# Minibinder variants against an Omegavirus minor tail protein

The target is the minor tail protein of Omegavirus, or possibly one domain of it.

Target sequence: MDIYYAVFVYNDPENTGWATYIHPTSGYVWVELDSGTGDFMSPADVRTVNTGDEYRFRGALKRMEVQR

Starting binder sequence: MSELIANKIIVVMKQARDMLKKIPGQEELVRKANKVIRLGKEKNYREFMKNLIQFQRDVVKELDNMSEKASIFLIEKMRQLGALIKKARQ

Here is the predicted structure of the unmutated complex.
Amino acid sequence: MDIYYAVFVYNDPENTGWATYIHPTSGYVWVELDSGTGDFMSPADVRTVNTGDEYRFRGALKRMEVQR
Amino acid sequence: MSELIANKIIVVMKQARDMLKKIPGQEELVRKANKVIRLGKEKNYREFMKNLIQFQRDVVKELDNMSEKASIFLIEKMRQLGALIKKARQ
């Protein structure tokens, strides 16, 4: 599922990037870090910068989990 | 970039390429994987890293067009590559 949220990773407000994809069956989140590299992360290690986006992000993850 | 880390990246790239060869319609990703492998063997590390990062993004764009088993395998390879890229930049 394609997404687009500014995020912090590893509970570190200095470690930022863009979450661009959620793999529906595993729940792994692709994050393109500000450094230019990408990584698949557990949703537990990813928080959106904007609080309103957090509701959408978690809602999408929950809906995918129910449909699995 | 150390030659040791580059060689480890090449091993993971070959594993990703070999899975992609089994997926009909992913011939372009196979070509891109081979380009990354070639650049690493040539020790052209600037282009190697640039093409490696783009390869990861291109794989991600195709994951919904793959079987569950293939996508999980490739996600694990993308995670292994990410860890090695981080080591290369330390």
């Amino acid at each position: 599922m394609d997404i687009y949220y500014a995020v912090f990773v590893y509970n570190d407000p200095e470690n930022t990037g863009w979450a661009t994809y959620i793999h529906p069956t595993s729940g792994y989140v692709w994050v393109e870090l500000d450094s230019g590299t990408g990584d698949f992360m557990s949703p537990a290690d990813v928080r959106t910068v904007n609080t309103g986006d957090e509701y959408r992000f978690r809602g999408a993850l929950k809906r995918m989990e129910v449909q699995r | 970039m150390s030659e040791l880390i580059a060689n480890k990246i090449i091993v993971v790239m070959k594993q990703a390429r070999d899975m992609l060869k089994k997926i009909p319609g992913q011939e372009e990703l196979v070509r891109k994987a081979n380009k990354v492998i070639r650049l690493g063997k040539e020790k052209n590390y600037r282009e190697f890293m640039k093409n490696l990062i783009q390869f990861q993004r291109d794989v991600v764009k195709e994951l919904d067009n793959m079987s569950e088993k293939a996508s999980i395998f490739l996600i694990e390879k993308m995670r292994q590559l990410g860890a090695l890229i981080k080591k290369a930049r330390q």

Nothing here is measured in a lab: every structure and every effect is a computed prediction.

## V60M

Binder V60, on helix 3, rests against three aromatic target residues, Y21, W30 and F40. Does V60M damage predicted binding?

It does; binding suffers, and the start remains the running best. Methionine reaches the same rings, but neighboring contacts shift, with binder L63 leaving target Y21 for H23. The longer side chain probably crowds a space that valine already fills.

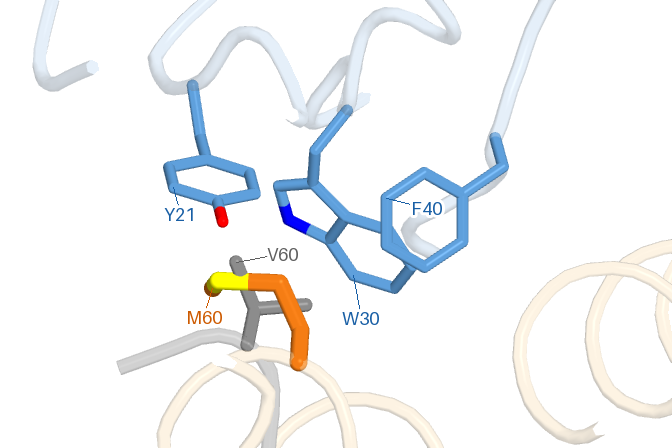
V60M beside target Y21, W30 and F40, with the old side chain gray, the new one orange and target residues blue. In every panel, a dashed line is a polar contact in that particular model; a bond that most other predictions lack is treated as absent in the text.

## V60M and L63V

Binder V60 touches target Y21, W30 and F40, while L63, a helical turn away, shares Y21 and F40. How is binding affected by V60M together with L63V?

Very negatively, in the prediction. No reliable bound arrangement emerges, so there are no new contacts to read. Shortening the leucine may remove support from a patch already disturbed by methionine.

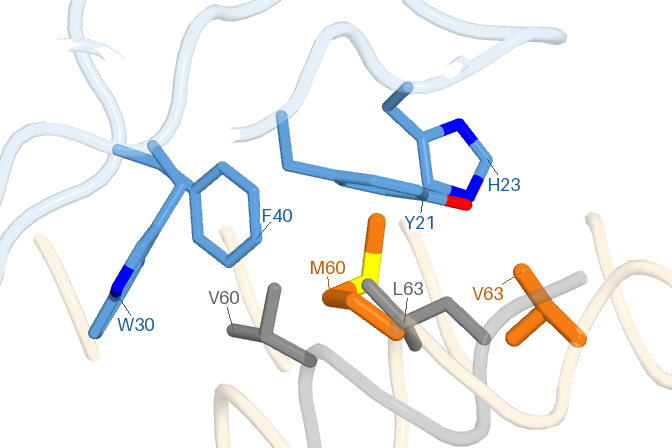
V60M and L63V with target Y21, H23, W30 and F40.

## D64V

Binder D64, in the loop between helices 3 and 4, lies against target Y21 and hydrogen-bonds to it. Should we expect D64V to boost binding?

No, expect a steep decline. The binder can no longer be placed with confidence. Valine's branched, nonpolar side chain may be a poor match for the loop's shape or its polar surroundings.

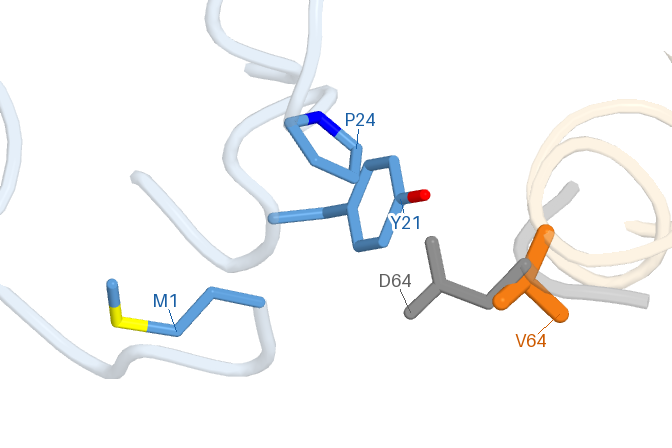
D64V with target M1, Y21 and P24.

## S71A

On helix 4, binder S71 touches target H23 and forms a hydrogen bond with it. True or false: the S71A variant would outperform the running best in binding?

False, it is predicted to underperform. Alanine only grazes H23, and binder R79 also loses its hydrogen bond to target Y28. The likely cause is the missing serine hydroxyl, a good partner for a histidine ring nitrogen.

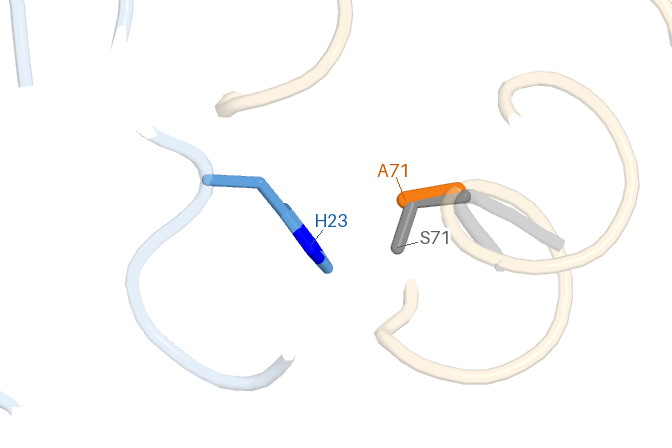
S71A beside target H23.

## L63A

Binder L63, on helix 3, nestles against target Y21 and F40. Does L63A damage binding to the target?

It does; predicted binding suffers badly, and the complex has no dependable arrangement. Alanine is presumably too short to cover the two rings as leucine does.

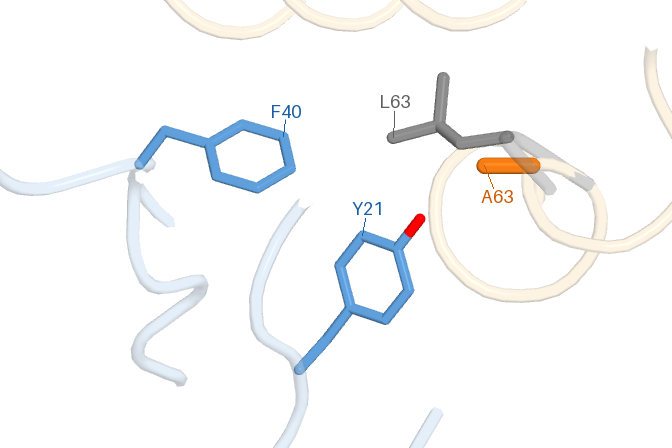
L63A with target Y21 and F40.

## F48Q

Binder F48 lies on helix 3 and makes no lasting contact with the target. How is binding affected by F48Q?

Positively, by prediction, and this variant becomes the running best. Glutamine makes no lasting contact either, though binder R79 gains a hydrogen bond to the backbone of target F40. The effect may be indirect, since contacts at position 48 do not explain it.

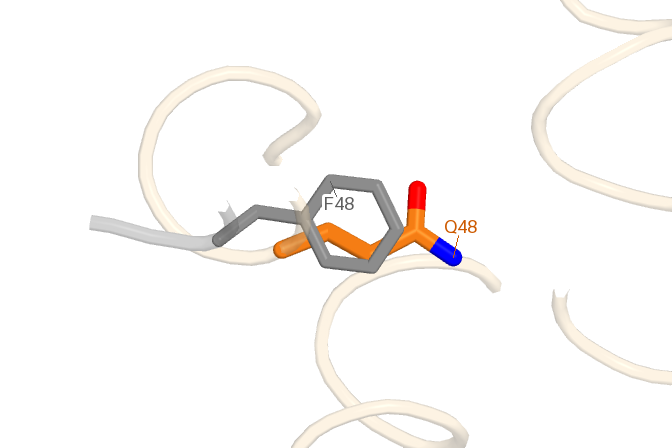
F48Q, with no target residue near enough to draw.

## S71A on the F48Q background

With Q48 in place, binder S71 still sits against target H23 and hydrogen-bonds to it. Should we expect S71A to boost binding here?

No, expect a large decline. Alanine again scarcely reaches H23, and binder I75 loses touch with target Y28. A new hydrogen bond from binder E68 to target T25 does not make up the difference. Losses on two backgrounds suggest that the hydroxyl helps seat helix 4.

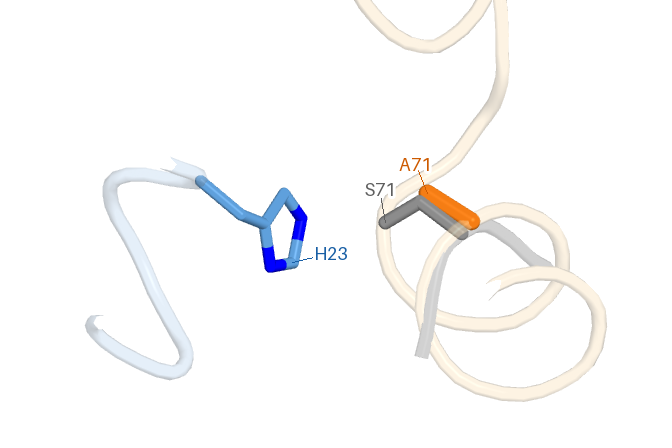
S71A beside target H23.

## R79P

Binder R79, on helix 4, lies along target Y28 and F40 and hydrogen-bonds to the F40 backbone. True or false: the R79P variant would bind better than the running best?

False, it is predicted to do far worse, with no trustworthy placement on the target. Proline cannot reproduce arginine's reach, and because it lacks a backbone NH, it probably distorts the helix too.

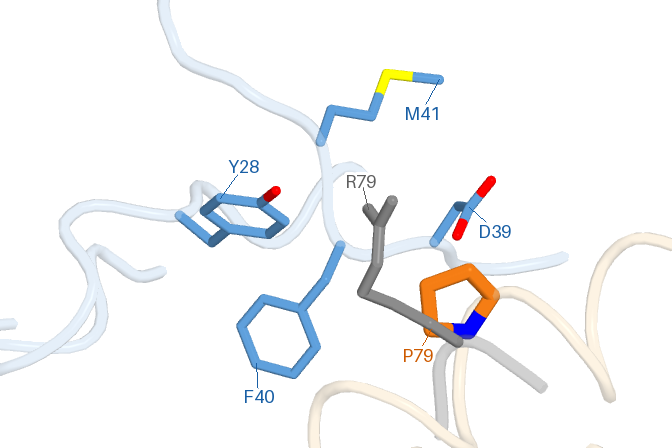
R79P with target Y28, D39, F40 and M41.

## R89M

Near the end of helix 4, binder R89 leans on target T37. Does R89M damage binding?

It doesn't; predicted binding improves, and the running best now carries F48Q and R89M. Methionine keeps the T37 contact, while binder K86 gains a salt bridge with target D39. A flexible, uncharged side chain may suit threonine's methyl group better, and the neighboring charge pair may add to the gain.

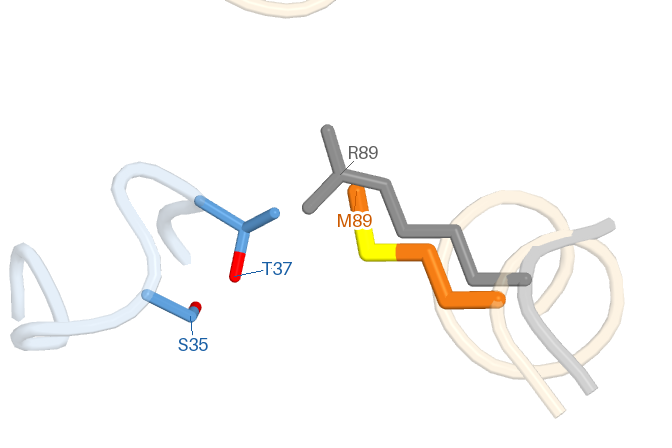
R89M with target S35 and T37.

## D64S and R79E

Binder D64 hydrogen-bonds to target Y21, and binder R79 contacts target Y28 and F40, including the F40 backbone. How is binding affected by D64S with R79E?

Very negatively, according to the prediction, which leaves the binder's position uncertain. Glutamate cannot donate arginine's hydrogen bond and may be repelled by target D39, while serine may change the loop's fit. The loss cannot be assigned to either swap alone.

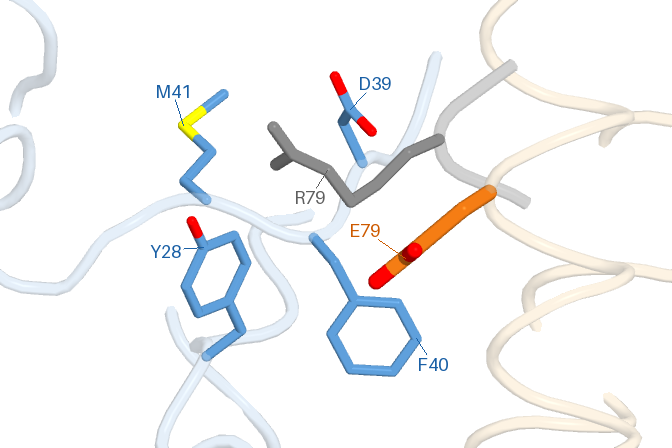
R79E with target Y28, D39, F40 and M41.

## D64K

In the binder's loop, D64 touches target Y21 and shares a hydrogen bond with it. Should we expect the charge reversal D64K to boost binding?

No, expect a decline. Lysine gives up Y21 and forms a salt bridge with target D2, while binder R79 regains its hydrogen bond to target Y28. A charge pair at the tip of a long, flexible side chain may steady the loop less well than compact aspartate does.

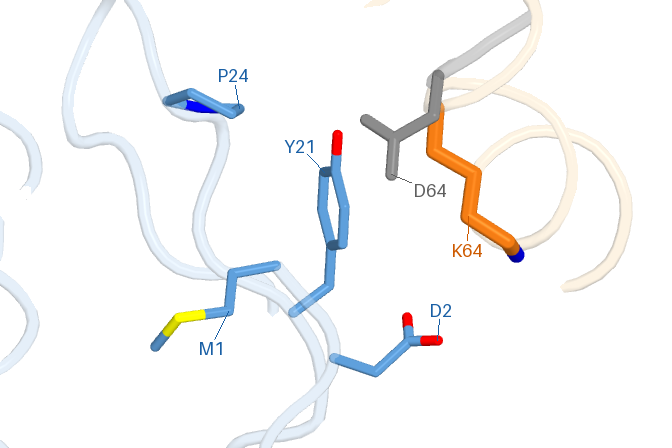
D64K with target M1, D2, Y21 and P24.

## I72L

Binder I72, on helix 4, only brushes target H23 and T25. True or false: the I72L variant would outperform the running best in binding?

False, the two are predicted to roughly tie, and I72 stays. Leucine settles more fully against H23, but this extra contact from an equally sized side chain apparently adds little.

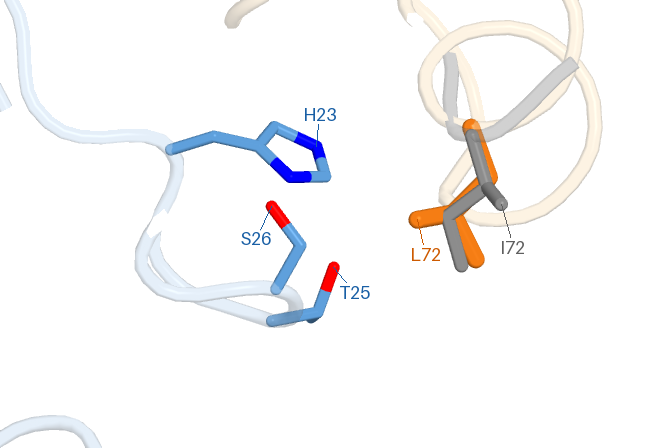
I72L with target H23, T25 and S26.

## V60T and I85S

Binder V60 meets target Y21, W30 and F40, and binder I85, on helix 4, meets target T37. Does combining V60T and I85S damage binding?

It does; modelled binding suffers greatly. Both new residues keep the old partners, while binder R57 trades its hydrogen bond to the target G36 backbone for a salt bridge with target E32. Each swap puts a hydroxyl where there was hydrocarbon, which is probably costly to bury, though their shares of the loss are unknown.

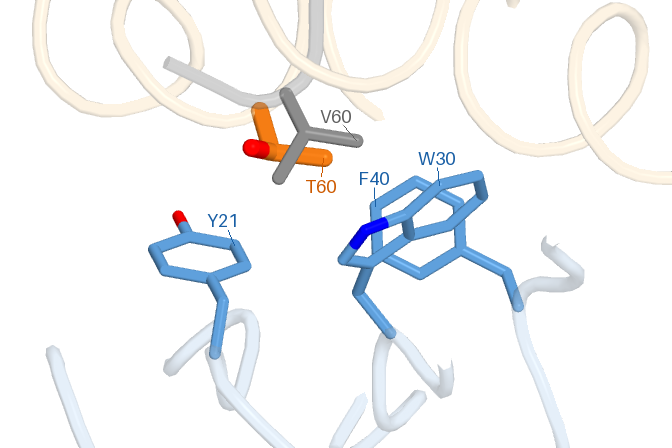
V60T with target Y21, W30 and F40.

## Q56E and I85R

Binder Q56, on helix 3, rests on target W30, and binder I85 on target T37. How is binding affected by Q56E with I85R?

Negatively, and by a wide predicted margin. Arginine keeps T37 and adds a hydrogen bond to the target G38 backbone and a salt bridge with target D39. However, glutamate only skims W30 and G38, binder R57 slips off target E32, and binder M89 leaves T37. Lost packing may outweigh the new polar contacts, but neither swap is tested alone.

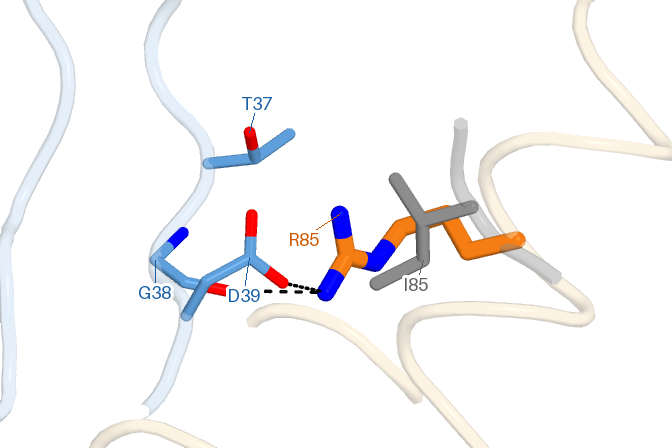
I85R with target T37, G38 and D39.

## L4R

Binder L4, on helix 1, has no persistent contact with the target. Should we expect L4R to boost binding?

No, expect essentially no change, so L4 stays. Arginine finds no steady partner either. Binder R79 moves its hydrogen bond from the target F40 backbone to target Y28, apparently an even exchange here.

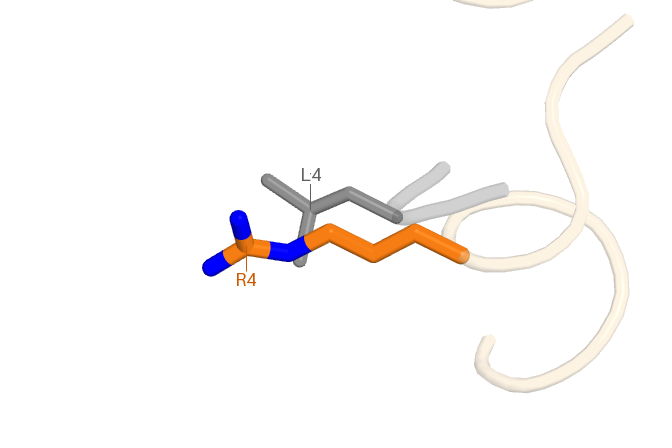
L4R, with no target residue near enough to draw.

## R79W

Binder R79 spans the rings of target Y28 and F40 and hydrogen-bonds to the F40 backbone. True or false: the R79W variant would outperform the running best in binding?

False, it is predicted to fall far short, and no credible bound arrangement appears. Although its neighbors are aromatic, tryptophan is probably too wide and rigid to follow arginine's path, and it lacks the positive tip.

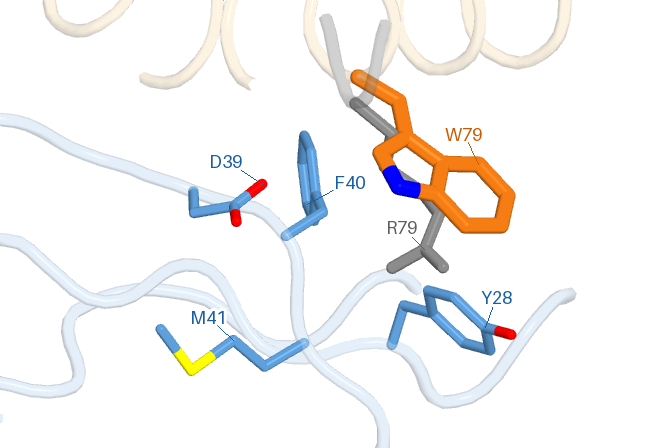
R79W with target Y28, D39, F40 and M41.

## E68H and K86H

At one end of helix 4, binder E68 touches target T25. Toward the other, binder K86 hydrogen-bonds to target Y10 and forms a salt bridge with target D39. Do E68H and K86H together damage binding?

They do; predicted binding drops sharply. Binder H68 keeps the T25 contact and adds a hydrogen bond, but H86 holds on to neither partner, and binder R57 stops resting against target E32. Losing lysine's reach and charge is a plausible cause, although the pair does not isolate it.

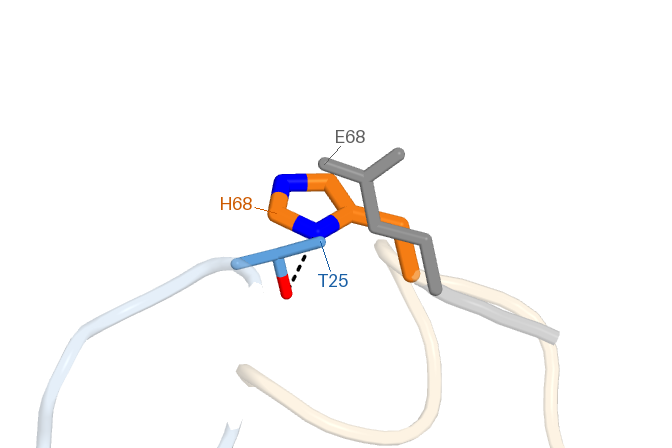
E68H beside target T25.

## E68D and G82S

Binder E68 lies against target T25, while G82, farther along helix 4, has no regular target contact. How is binding affected by E68D with G82S?

Positively, in the prediction, and both swaps join the running best. Aspartate stays against T25 and now hydrogen-bonds to it. Serine hydrogen-bonds to the target G38 backbone and touches target D39, and binder R57 gains a salt bridge with target E32. Short polar side chains seem to add bonds without crowding, though either swap could supply most of the benefit.

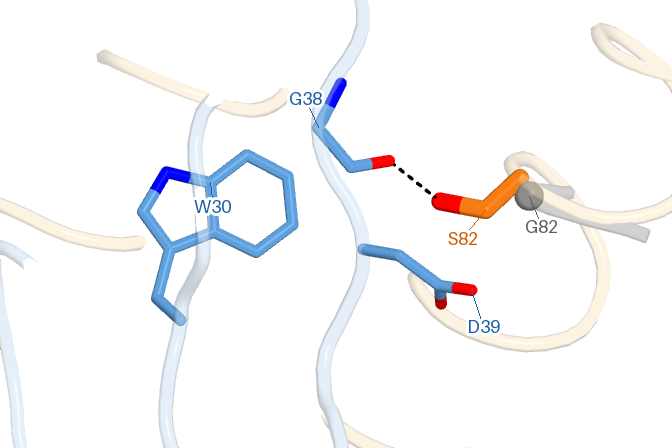
G82S with target W30, G38 and D39.

## D64H

Binder D64 still touches and hydrogen-bonds to target Y21, and it also sits near the like charge of target D2. Should we expect D64H to boost binding?

No, expect about the same binding, so D64 stays. Histidine makes only glancing contact with Y21. Relief from charge repulsion may offset the lost hydrogen bond, which appears dispensable in this setting.

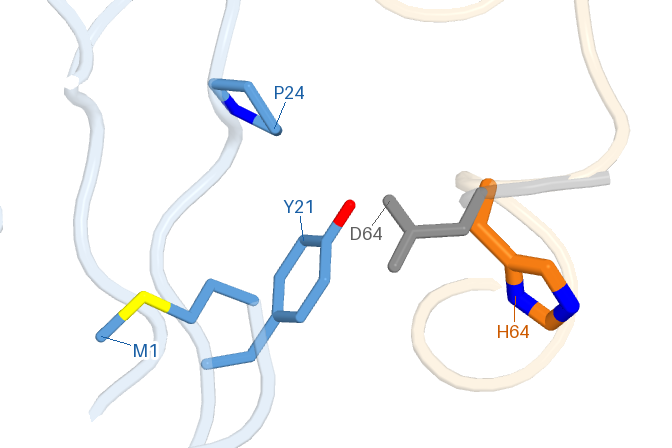
D64H with target M1, Y21 and P24.

## What this target wants from a binder

The best design of the series carries F48Q, E68D, G82S and R89M. Its predicted binding is far better than the start's, and its interface is modelled with confidence.

Final binder sequence: MSELIANKIIVVMKQARDMLKKIPGQEELVRKANKVIRLGKEKNYREQMKNLIQFQRDVVKELDNMSDKASIFLIEKMRQLSALIKKAMQ

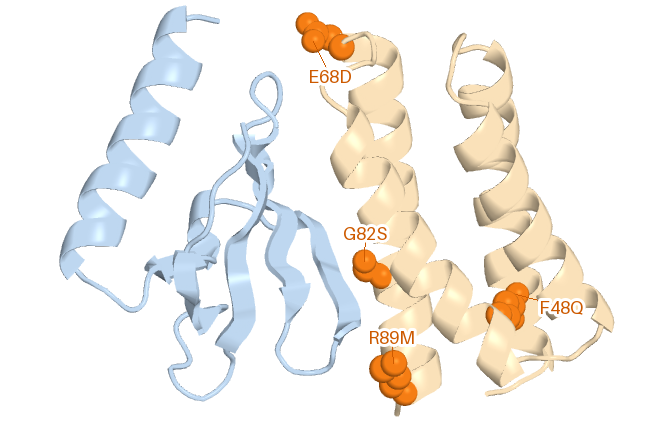
The whole final complex, with the target pale blue, the binder pale orange and side chains that differ from the start as orange spheres.

The predictions favor a binder that covers the target's aromatic strand residues Y21, H23, Y28, W30 and F40 with closely fitting side chains. Position 60 does best with compact, nonpolar valine, and position 63 with leucine's full length. Binder Q56, I75 and M78 complete this cover and R57 reaches target E32 and G36, though none of these four is varied alone. Position 79 favors long, flexible arginine, which offers both packing and a hydrogen bond.

Around that center, the predictions favor short polar binder residues: S71 for target H23 and, judged as a pair, D68 for target T25 and S82 for the target G38 backbone. At the end of helix 4, they favor nonpolar I85 and M89 over target T37, with positive K86 beside target D39, although only position 89 is tested singly. Binder position 64 accepts aspartate or histidine, and away from the interface, glutamine is preferred to phenylalanine at 48.

The binder swaps to avoid are methionine at 60, shorter side chains at 63, valine or lysine at 64, alanine at 71, and proline or tryptophan at 79. Pairs that put hydroxyls at 60 and 85, bring glutamate to 56 or 79, or remove K86 also fare poorly. An added salt bridge or hydrogen bond is no guarantee of better predicted binding, especially when existing packing is lost along the way.